# Mutations at the interface of a nanobody with MutS

## The starting design

The starting design was a 120-residue nanobody directed at a sequence from the bacterial DNA mismatch repair protein MutS. All structures and binding outcomes described here were computed rather than measured. Residues are numbered sequentially along each chain, not by an antibody scheme.

Target sequence: MNDRDFEPANPPEEEESLSEPIELPLEDVLDLHAFSPKEVRDLVEDYLQQAYEAGFTQVRIIHGKGKGVQRAMVHAVLAKSPYVRAVETAPVDWGGWGATVVYLKGRGEEK

Starting nanobody: QVQLQESGGGLVQAGGSLRLSCAASGSVSNIFMMGWYRQAPGKEREFVAGIDSSGTTDYADSVKGRFTISRDNDTVYLQMNSLKPEDTAVYYCAAELLTVSDDDEDNLYWGQGTQVTVSS

Co-folded model of the target and the binder:
Amino acid sequence: MNDRDFEPANPPEEEESLSEPIELPLEDVLDLHAFSPKEVRDLVEDYLQQAYEAGFTQVRIIHGKGKGVQRAMVHAVLAKSPYVRAVETAPVDWGGWGATVVYLKGRGEEK
Amino acid sequence: QVQLQESGGGLVQAGGSLRLSCAASGSVSNIFMMGWYRQAPGKEREFVAGIDSSGTTDYADSVKGRFTISRDNDTVYLQMNSLKPEDTAVYYCAAELLTVSDDDEDNLYWGQGTQVTVSS
């Protein structure tokens, strides 16, 4: 009897690093660590629209504690966004001062 | 249109304590969060401690257990205990406004800084 169904339990192949580029699934977290300040405003605006259209009601944006500039820019975008219902500092276990919890409006319910 | 005035810096021996104060004036009803950052010679400015309008606080790992941020109305304090030479820096108060106008006005305001020097 062939038992090729038994796979090693060691780490699986990293499908995304070896396959054709694919659109990554939208997640309820946006991590800004790798992006320049010039990119951050547009990235956050696009993310909020996509998350709103996907029906998310709560997302988390990780901007870091750093120099305070990226945090402040993220908050300025959130304050102007038509998709945002409320903003909170993340719990310490979720990044604290370095992250922001965003509550989104329901799709088609509010401006 | 927020002005921030720090006070309480100075020279202290290692193991000592200092209390920093930051008084906000101007359009203070729009302040969402206040905090402390510091910059040592030759280094980039770094976060030290923050407190939001609900009273939620956070700290840099390097100061947890030694520093305490608190707020009384539009004045924020930083109690610094068990000071180390590595805490030597200019300490800056920051205030962040959540509500902004439709134009891209700056929502982050800084004080002029207060020097803290910890001698070994």

The nanobody's framework residues Tyr37, Glu44, Arg45 and Phe47 lay against the target loop from Lys65 to Gly68. In CDR2, Asp58 formed a salt bridge with target Lys65, packed against target Gly96 and Trp97, and hydrogen-bonded to the latter's backbone. Met33 of CDR1 and several CDR3 residues met the target's helical face between Arg71 and Lys80.

## Met33 to Asp, Ser54 to Arg and Leu98 to Trp

Together, these mutations were a predicted improvement on the starting design. In CDR1, Asp33 gave up methionine's contacts with target His75 and Thr89, stayed against Trp97 and formed a salt bridge with Arg71. In CDR2, Arg54 paired with target Glu88, where serine had no stable partner. In CDR3, Leu98 had only grazed target His75 and Ala79, whereas the broader tryptophan packed against both and reached Leu78 and Val87.

Although binder Tyr37 lost its hydrogen bond to target Trp97, the mutant became the incumbent, the best design so far and the basis for further mutation.

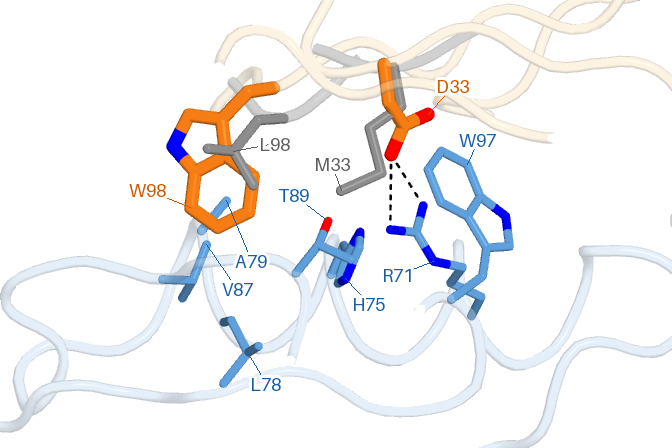
Met33 to Asp and Leu98 to Trp, with old side chains gray, new ones orange, and target residues including Arg71, His75 and Trp97 blue. Dashes in these pictures mark polar contacts in a single prediction; some don't hold up in repeat predictions, and the text doesn't count them.

## Ile51 to Glu, Asp58 to Gly and Ser101 to Ala

In silico, this combination looked like a severe downgrade, and no reliable pose emerged. Glycine removed the Asp58 side chain that engaged target Lys65 and Trp97, while Glu51 put a charge where isoleucine had skimmed Trp97. Ser101 had bonded to target Lys80 through its backbone, which alanine retains, so the CDR2 mutations were the likelier causes.

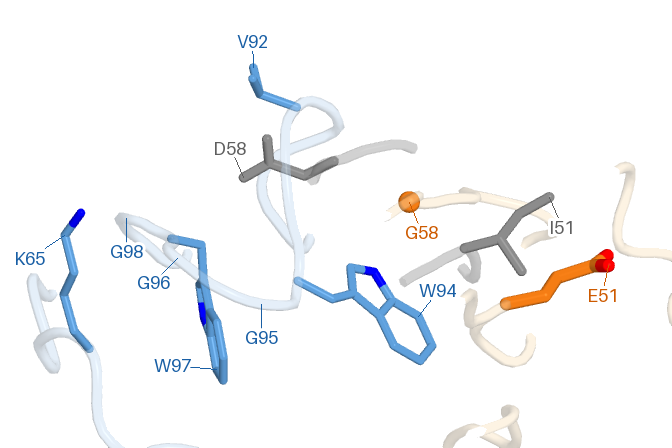
Asp58 to Gly and Ile51 to Glu near target Lys65, Gly96 and Trp97.

## Asp58 to Pro

The predicted effect of proline at binder position 58 was strongly unfavorable, leaving the nanobody without a dependable placement. Proline cannot pair with target Lys65 or reproduce aspartate's hydrogen bond, and it may also have distorted the CDR2 backbone.

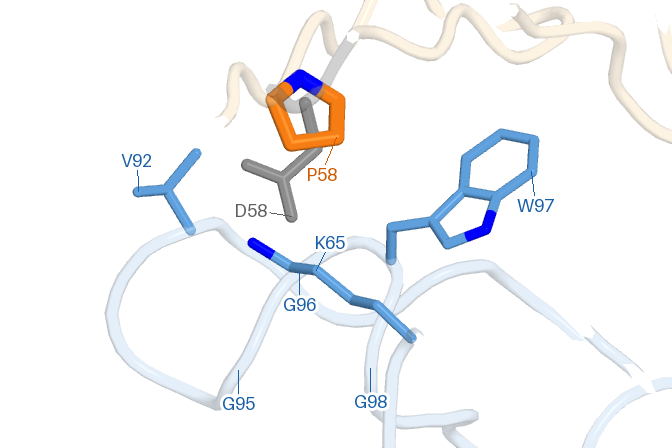
Asp58 to Pro beside target Lys65 and Gly95 through Gly98.

## Glu96 to Phe

The Glu96 to Phe mutant showed improved predicted binding and became the incumbent. This CDR3 glutamate had formed a salt bridge with target Arg71 and a hydrogen bond with His75. Phenylalanine instead packed against target Gly68, Arg71, Ala72 and Trp97. Binder Tyr37 regained its bond to target Trp97, while binder Asp52 lost one to target Thr89. With Asp33 already pairing with the target's arginine, a ring filling this space plausibly offered more than a second acid.

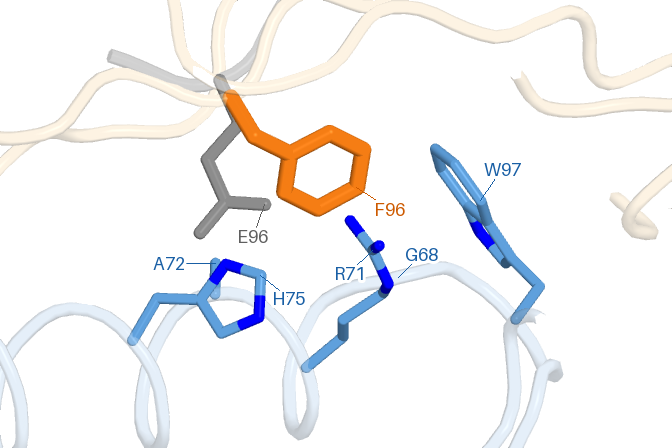
Glu96 to Phe among target Gly68, Arg71, Ala72, His75 and Trp97.

## Gly50 to Phe, Asp52 to His and Asn107 to Trp

Once these mutations were made, the binder was expected to grip far more loosely than the incumbent, and its pose was uncertain. Gly50 had lain close to target Trp97, Asp52 against target Thr89, and Asn107 had bonded to the backbone of target Ala72. Every replacement was larger, suggesting crowding, though none was tested alone.

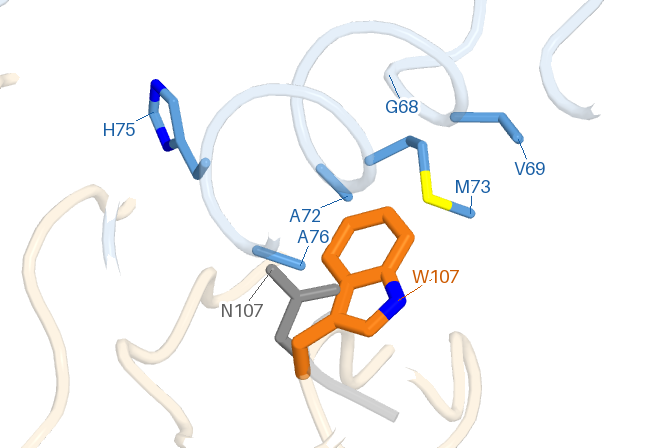
Asn107 to Trp, laid onto the earlier pose, near target Val69, Ala72 and Ala76.

## Val100 to Ile

Carrying Val100 to Ile, the nanobody was predicted to bind much like the incumbent, which was retained. This CDR3 valine had only brushed target Ala79 and Lys80, and isoleucine made no lasting contact, as befits a peripheral position.

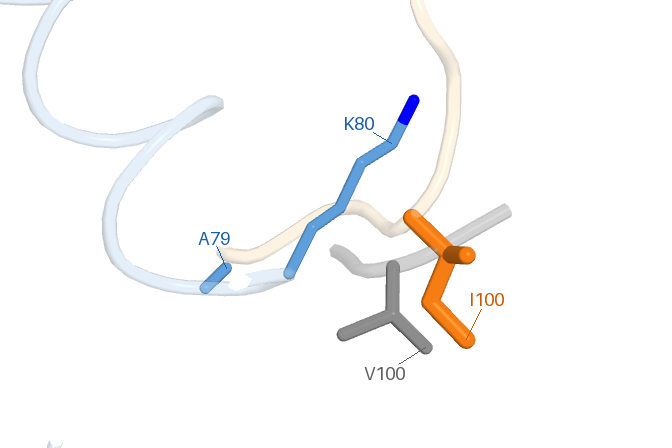
Val100 to Ile beside target Ala79 and Lys80.

## Asp33 to Pro, Arg54 to Asp and Asp58 to Asn

This set was a large computed regression, with no trustworthy pose. It removed the charges that had complemented target Arg71, Glu88 and Lys65, respectively, and placed an acid near Glu88. Any of these changes could have contributed.

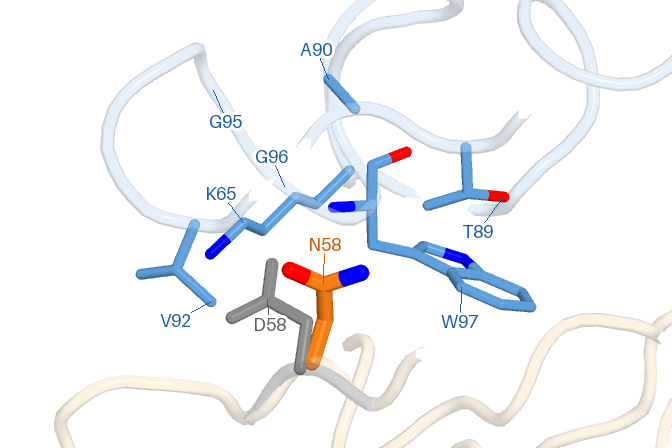
Asp58 to Asn, laid onto the earlier pose, near target Lys65, Gly96 and Trp97.

## Thr56 to Val

When modelled, Thr56 to Val looked neutral and was not kept. The CDR2 threonine had made marginal contact with target Ala90, and the similarly sized valine found no steady partner. Binder Arg54 gained a hydrogen bond to the backbone of target Thr89, without evident benefit.

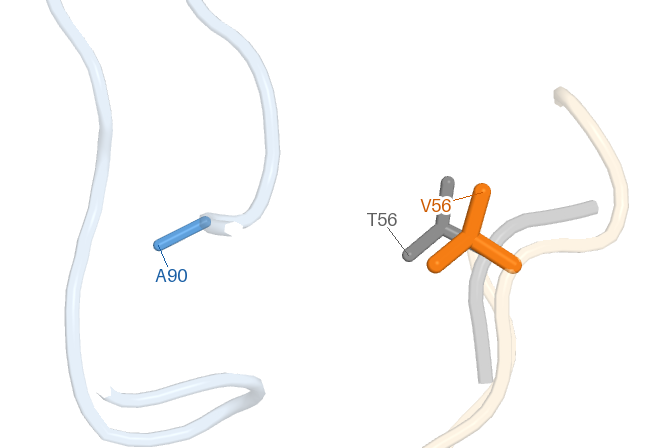
Thr56 to Val beside target Ala90.

## Gly35 to Phe

The computed effect of Gly35 to Phe was highly unfavorable, and no convincing complex formed. This CDR1 glycine had scarcely touched target Trp97, but its lack of a side chain probably left room that a phenyl ring would fill. A residue with little contact can still be hard to replace.

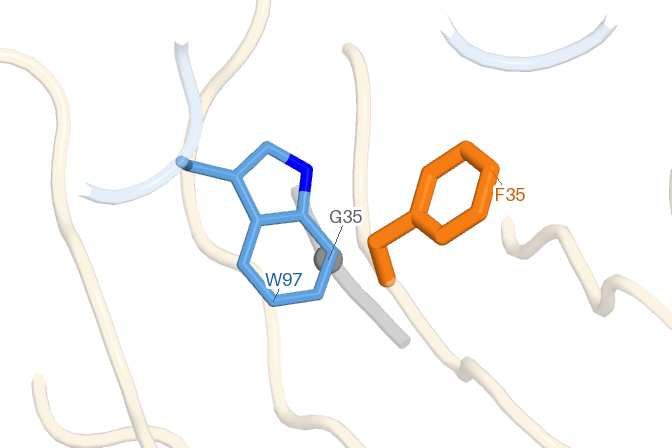
Gly35 to Phe beside target Trp97.

## Phe96 to Ala

The Phe96 to Ala mutant showed greatly reduced predicted binding. Alanine kept none of the ring's contacts with target Gly68, Arg71, Ala72 and Trp97, and binder Trp98 lost touch with target Leu78. The earlier gain at position 96 therefore seemed to reflect added packing more than removal of the acid.

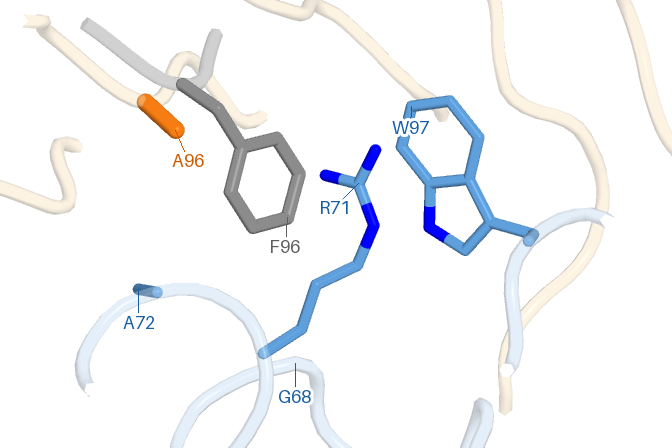
Phe96 to Ala among target Gly68, Arg71, Ala72 and Trp97.

## Phe32 to Tyr, Val100 to Ser and Leu108 to Tyr

With these mutations, the binder was expected to hold the target more loosely than the incumbent. In CDR1, Tyr32 bonded to the backbone of target Val87 but lost phenylalanine's contact with His75. In CDR3, Ser100 remained marginal, and Tyr108 traded contact with target Gly68 for a hydrogen bond to Arg71. Binder Phe96 meanwhile left target Gly68, Arg71 and Ala72 for His75, a displacement that may have outweighed the new bonds.

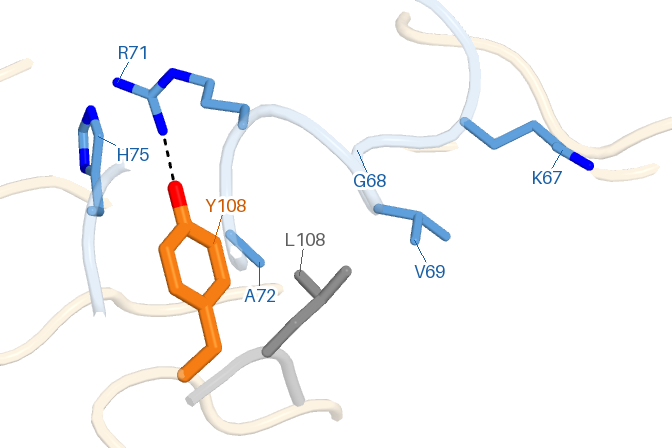
Leu108 to Tyr near target Gly68, Arg71 and Ala72.

## Arg54 to Ala

Carrying Arg54 to Ala, the nanobody was predicted to be about as strong a binder as the incumbent, so arginine stayed. The salt bridge to target Glu88 disappeared, while binder Asp52 recovered its bond to target Thr89. The bridge thus appeared dispensable, perhaps because water competes well for exposed charges.

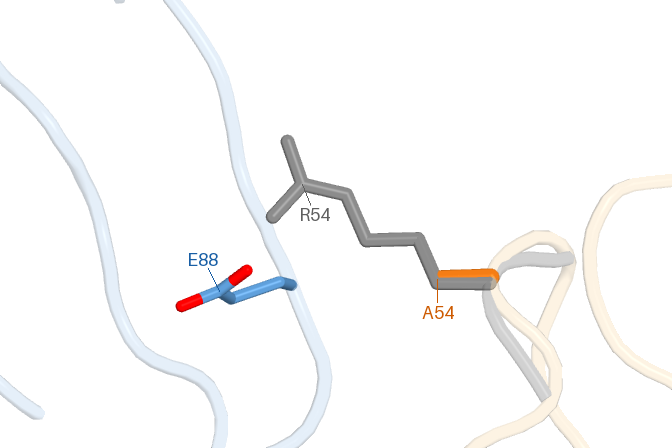
Arg54 to Ala beside target Glu88.

## Phe32 to Asn, Asp102 to Pro and Glu105 to Asp

These mutations gave a predicted improvement, and all three passed into the new incumbent. Asn32 lost phenylalanine's packing against target His75 and Val87, and the CDR3 mutations removed the salt bridges from positions 102 and 105 to target Lys80. Elsewhere, binder Arg45 and Asp52 gained hydrogen bonds to the target's Lys67 backbone and Thr89, respectively. The local contacts did not explain the gain, although proline may have stiffened CDR3.

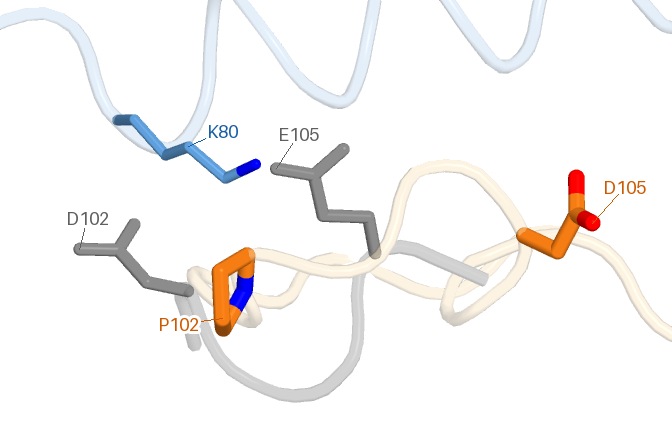
Glu105 to Asp and Asp102 to Pro near target Lys80, with the old binder laid onto the new pose.

## Arg54 to Asp

In silico, Arg54 to Asp looked like a major downgrade and yielded no reliable pose. Since alanine had been tolerated in the previous incumbent, losing the salt bridge was an unlikely explanation. Repulsion between the new acid and target Glu88 fitted both results better.

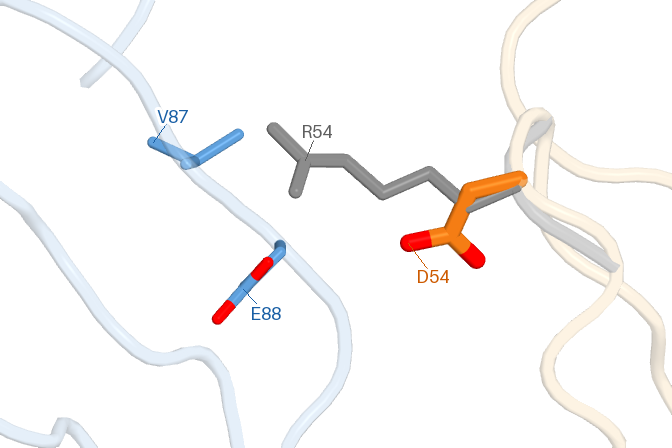
Arg54 to Asp, laid onto the earlier pose, beside target Val87 and Glu88.

## Asp58 to Glu

The predicted effect of Asp58 to Glu was strongly unfavorable. Glutamate preserved the contacts with target Lys65, Gly96 and Trp97, but binder Arg45 and Asp52 lost their hydrogen bonds to the target. Accommodating the extra methylene may have shifted the surrounding interface, implying that length mattered as well as charge.

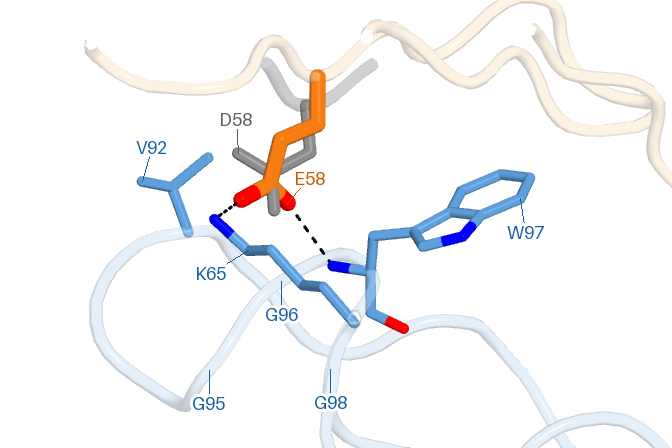
Asp58 to Glu beside target Lys65, Gly96 and Trp97.

## Asp58 to Asn, Val100 to Pro and Asp104 to Glu

This mutant showed sharply reduced predicted binding and could not be placed with confidence. Val100 had only skimmed target Ala79 and Lys80, as Asp104 had target Arg41. Suspicion fell mainly on Asn58, which kept aspartate's size without its charge for target Lys65, though proline could also have bent CDR3.

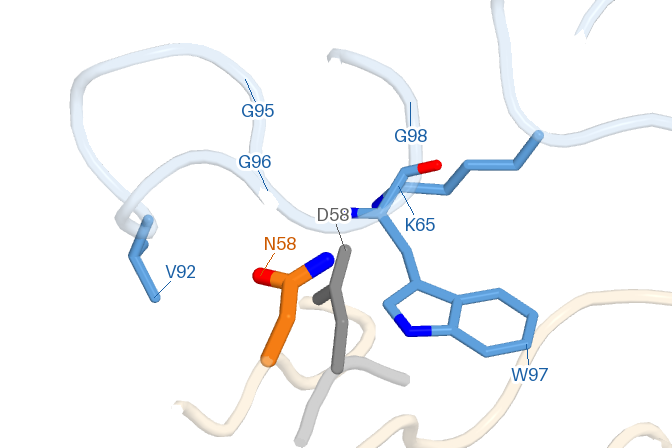
Asp58 to Asn beside target Lys65 and Gly95 through Gly98.

## Gly50 to Ser, Ser101 to Thr and Asp104 to Glu

Once these mutations were made, the modelled grip was far looser than the incumbent's. Ser50 pressed against target Trp97, Thr101 lost the backbone bond to target Lys80, and Glu104 made no stable contact. Binder Arg45 and Asp52 also lost their hydrogen bonds, and Asp58 its packing against target Gly96. Even a small side chain at position 50 may have wedged the surfaces apart, although it was not tested alone.

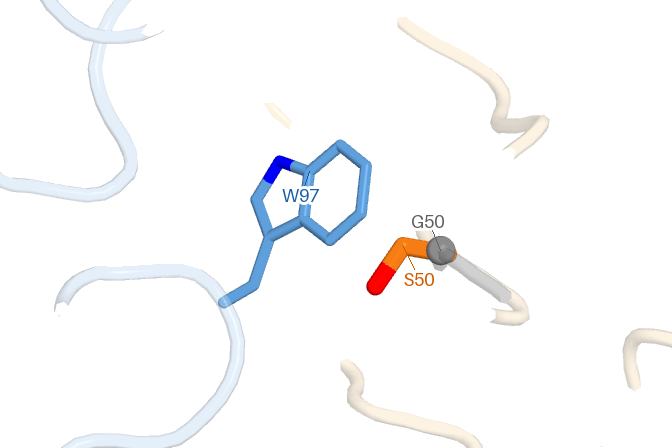
Gly50 to Ser beside target Trp97.

## Asp33 to Gln, Asp58 to Leu and Asp104 to Asn

Carrying these mutations, the nanobody was predicted to be a much weaker binder, with no settled pose. Asp104 had been peripheral, so the lost charge pairing of Asp33 and Asp58 with target Arg71 and Lys65 was the more plausible cause.

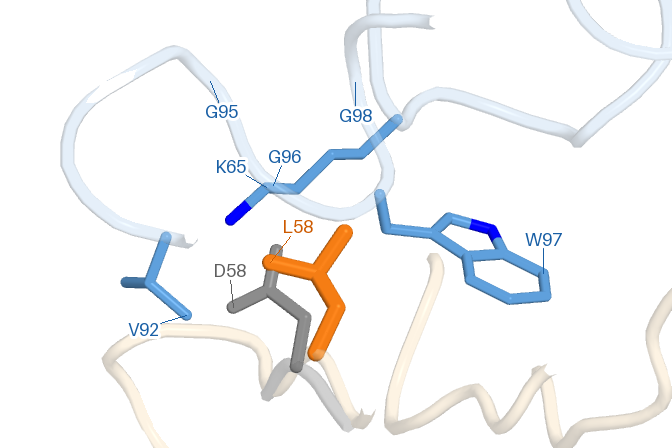
Asp58 to Leu, laid onto the earlier pose, near target Lys65, Gly96 and Trp97.

## Asp33 to Tyr, Phe96 to Tyr and Thr99 to Ser

This combination was a large predicted regression and lacked a credible pose. Thr99 had only grazed target Ala79 and Lys80, whereas Asp33 and Phe96 had both lain against target Arg71 and Trp97. The tyrosines may have overfilled that shared space, besides removing the charge at position 33.

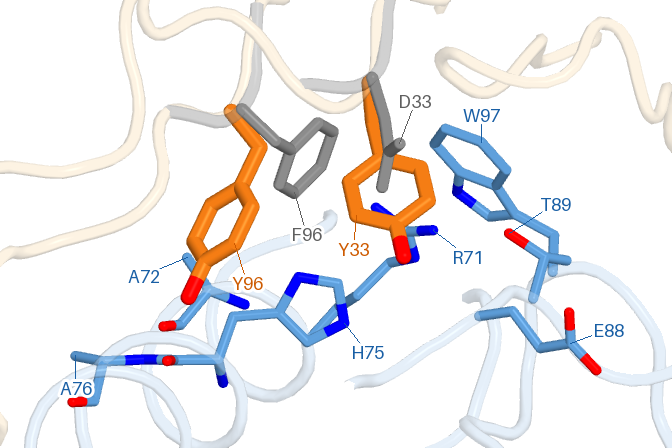
Phe96 to Tyr and Asp33 to Tyr, laid onto the earlier pose, near target Arg71, His75 and Trp97.

## The final design

The best design combined Phe32 to Asn, Met33 to Asp, Ser54 to Arg, Glu96 to Phe, Leu98 to Trp, Asp102 to Pro and Glu105 to Asp. It was predicted to bind far better than the starting design, with a confidently modelled interface.

Final nanobody: QVQLQESGGGLVQAGGSLRLSCAASGSVSNINDMGWYRQAPGKEREFVAGIDSRGTTDYADSVKGRFTISRDNDTVYLQMNSLKPEDTAVYYCAAFLWTVSPDDDDNLYWGQGTQVTVSS

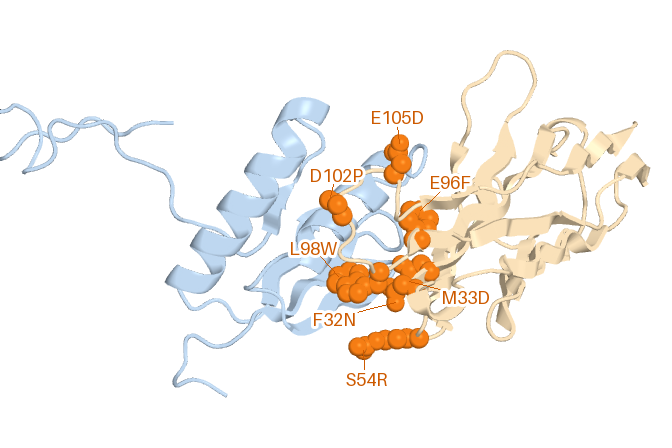
The final complex, with the target pale blue, the binder pale orange and side chains that differ from the start as orange spheres.

## What the target favored

The predictions favored a binder that surrounded target Trp97 and matched the nearby positive charges. Binder position 58 called for aspartate facing target Lys65, as every mutant that replaced it fared far worse, even with glutamate. Position 96 favored phenylalanine over glutamate or alanine, its ring lying between the target's helix and Trp97. Asp33 against target Arg71 and Trp98 against the helix also belonged to the preferred interface, though neither was tested alone. Framework residues Tyr37, Glu44, Arg45 and Phe47 held the target loop from Lys65 to Gly68 and were never varied.

The predictions argued against bulk at binder Gly35 and, less certainly, Gly50, against an acid at position 54, and against new hydrogen bonds that came with displacement of Phe96. Conservative changes at positions 56 and 100 made little difference, and salt bridges to target Glu88 and Lys80 appeared optional.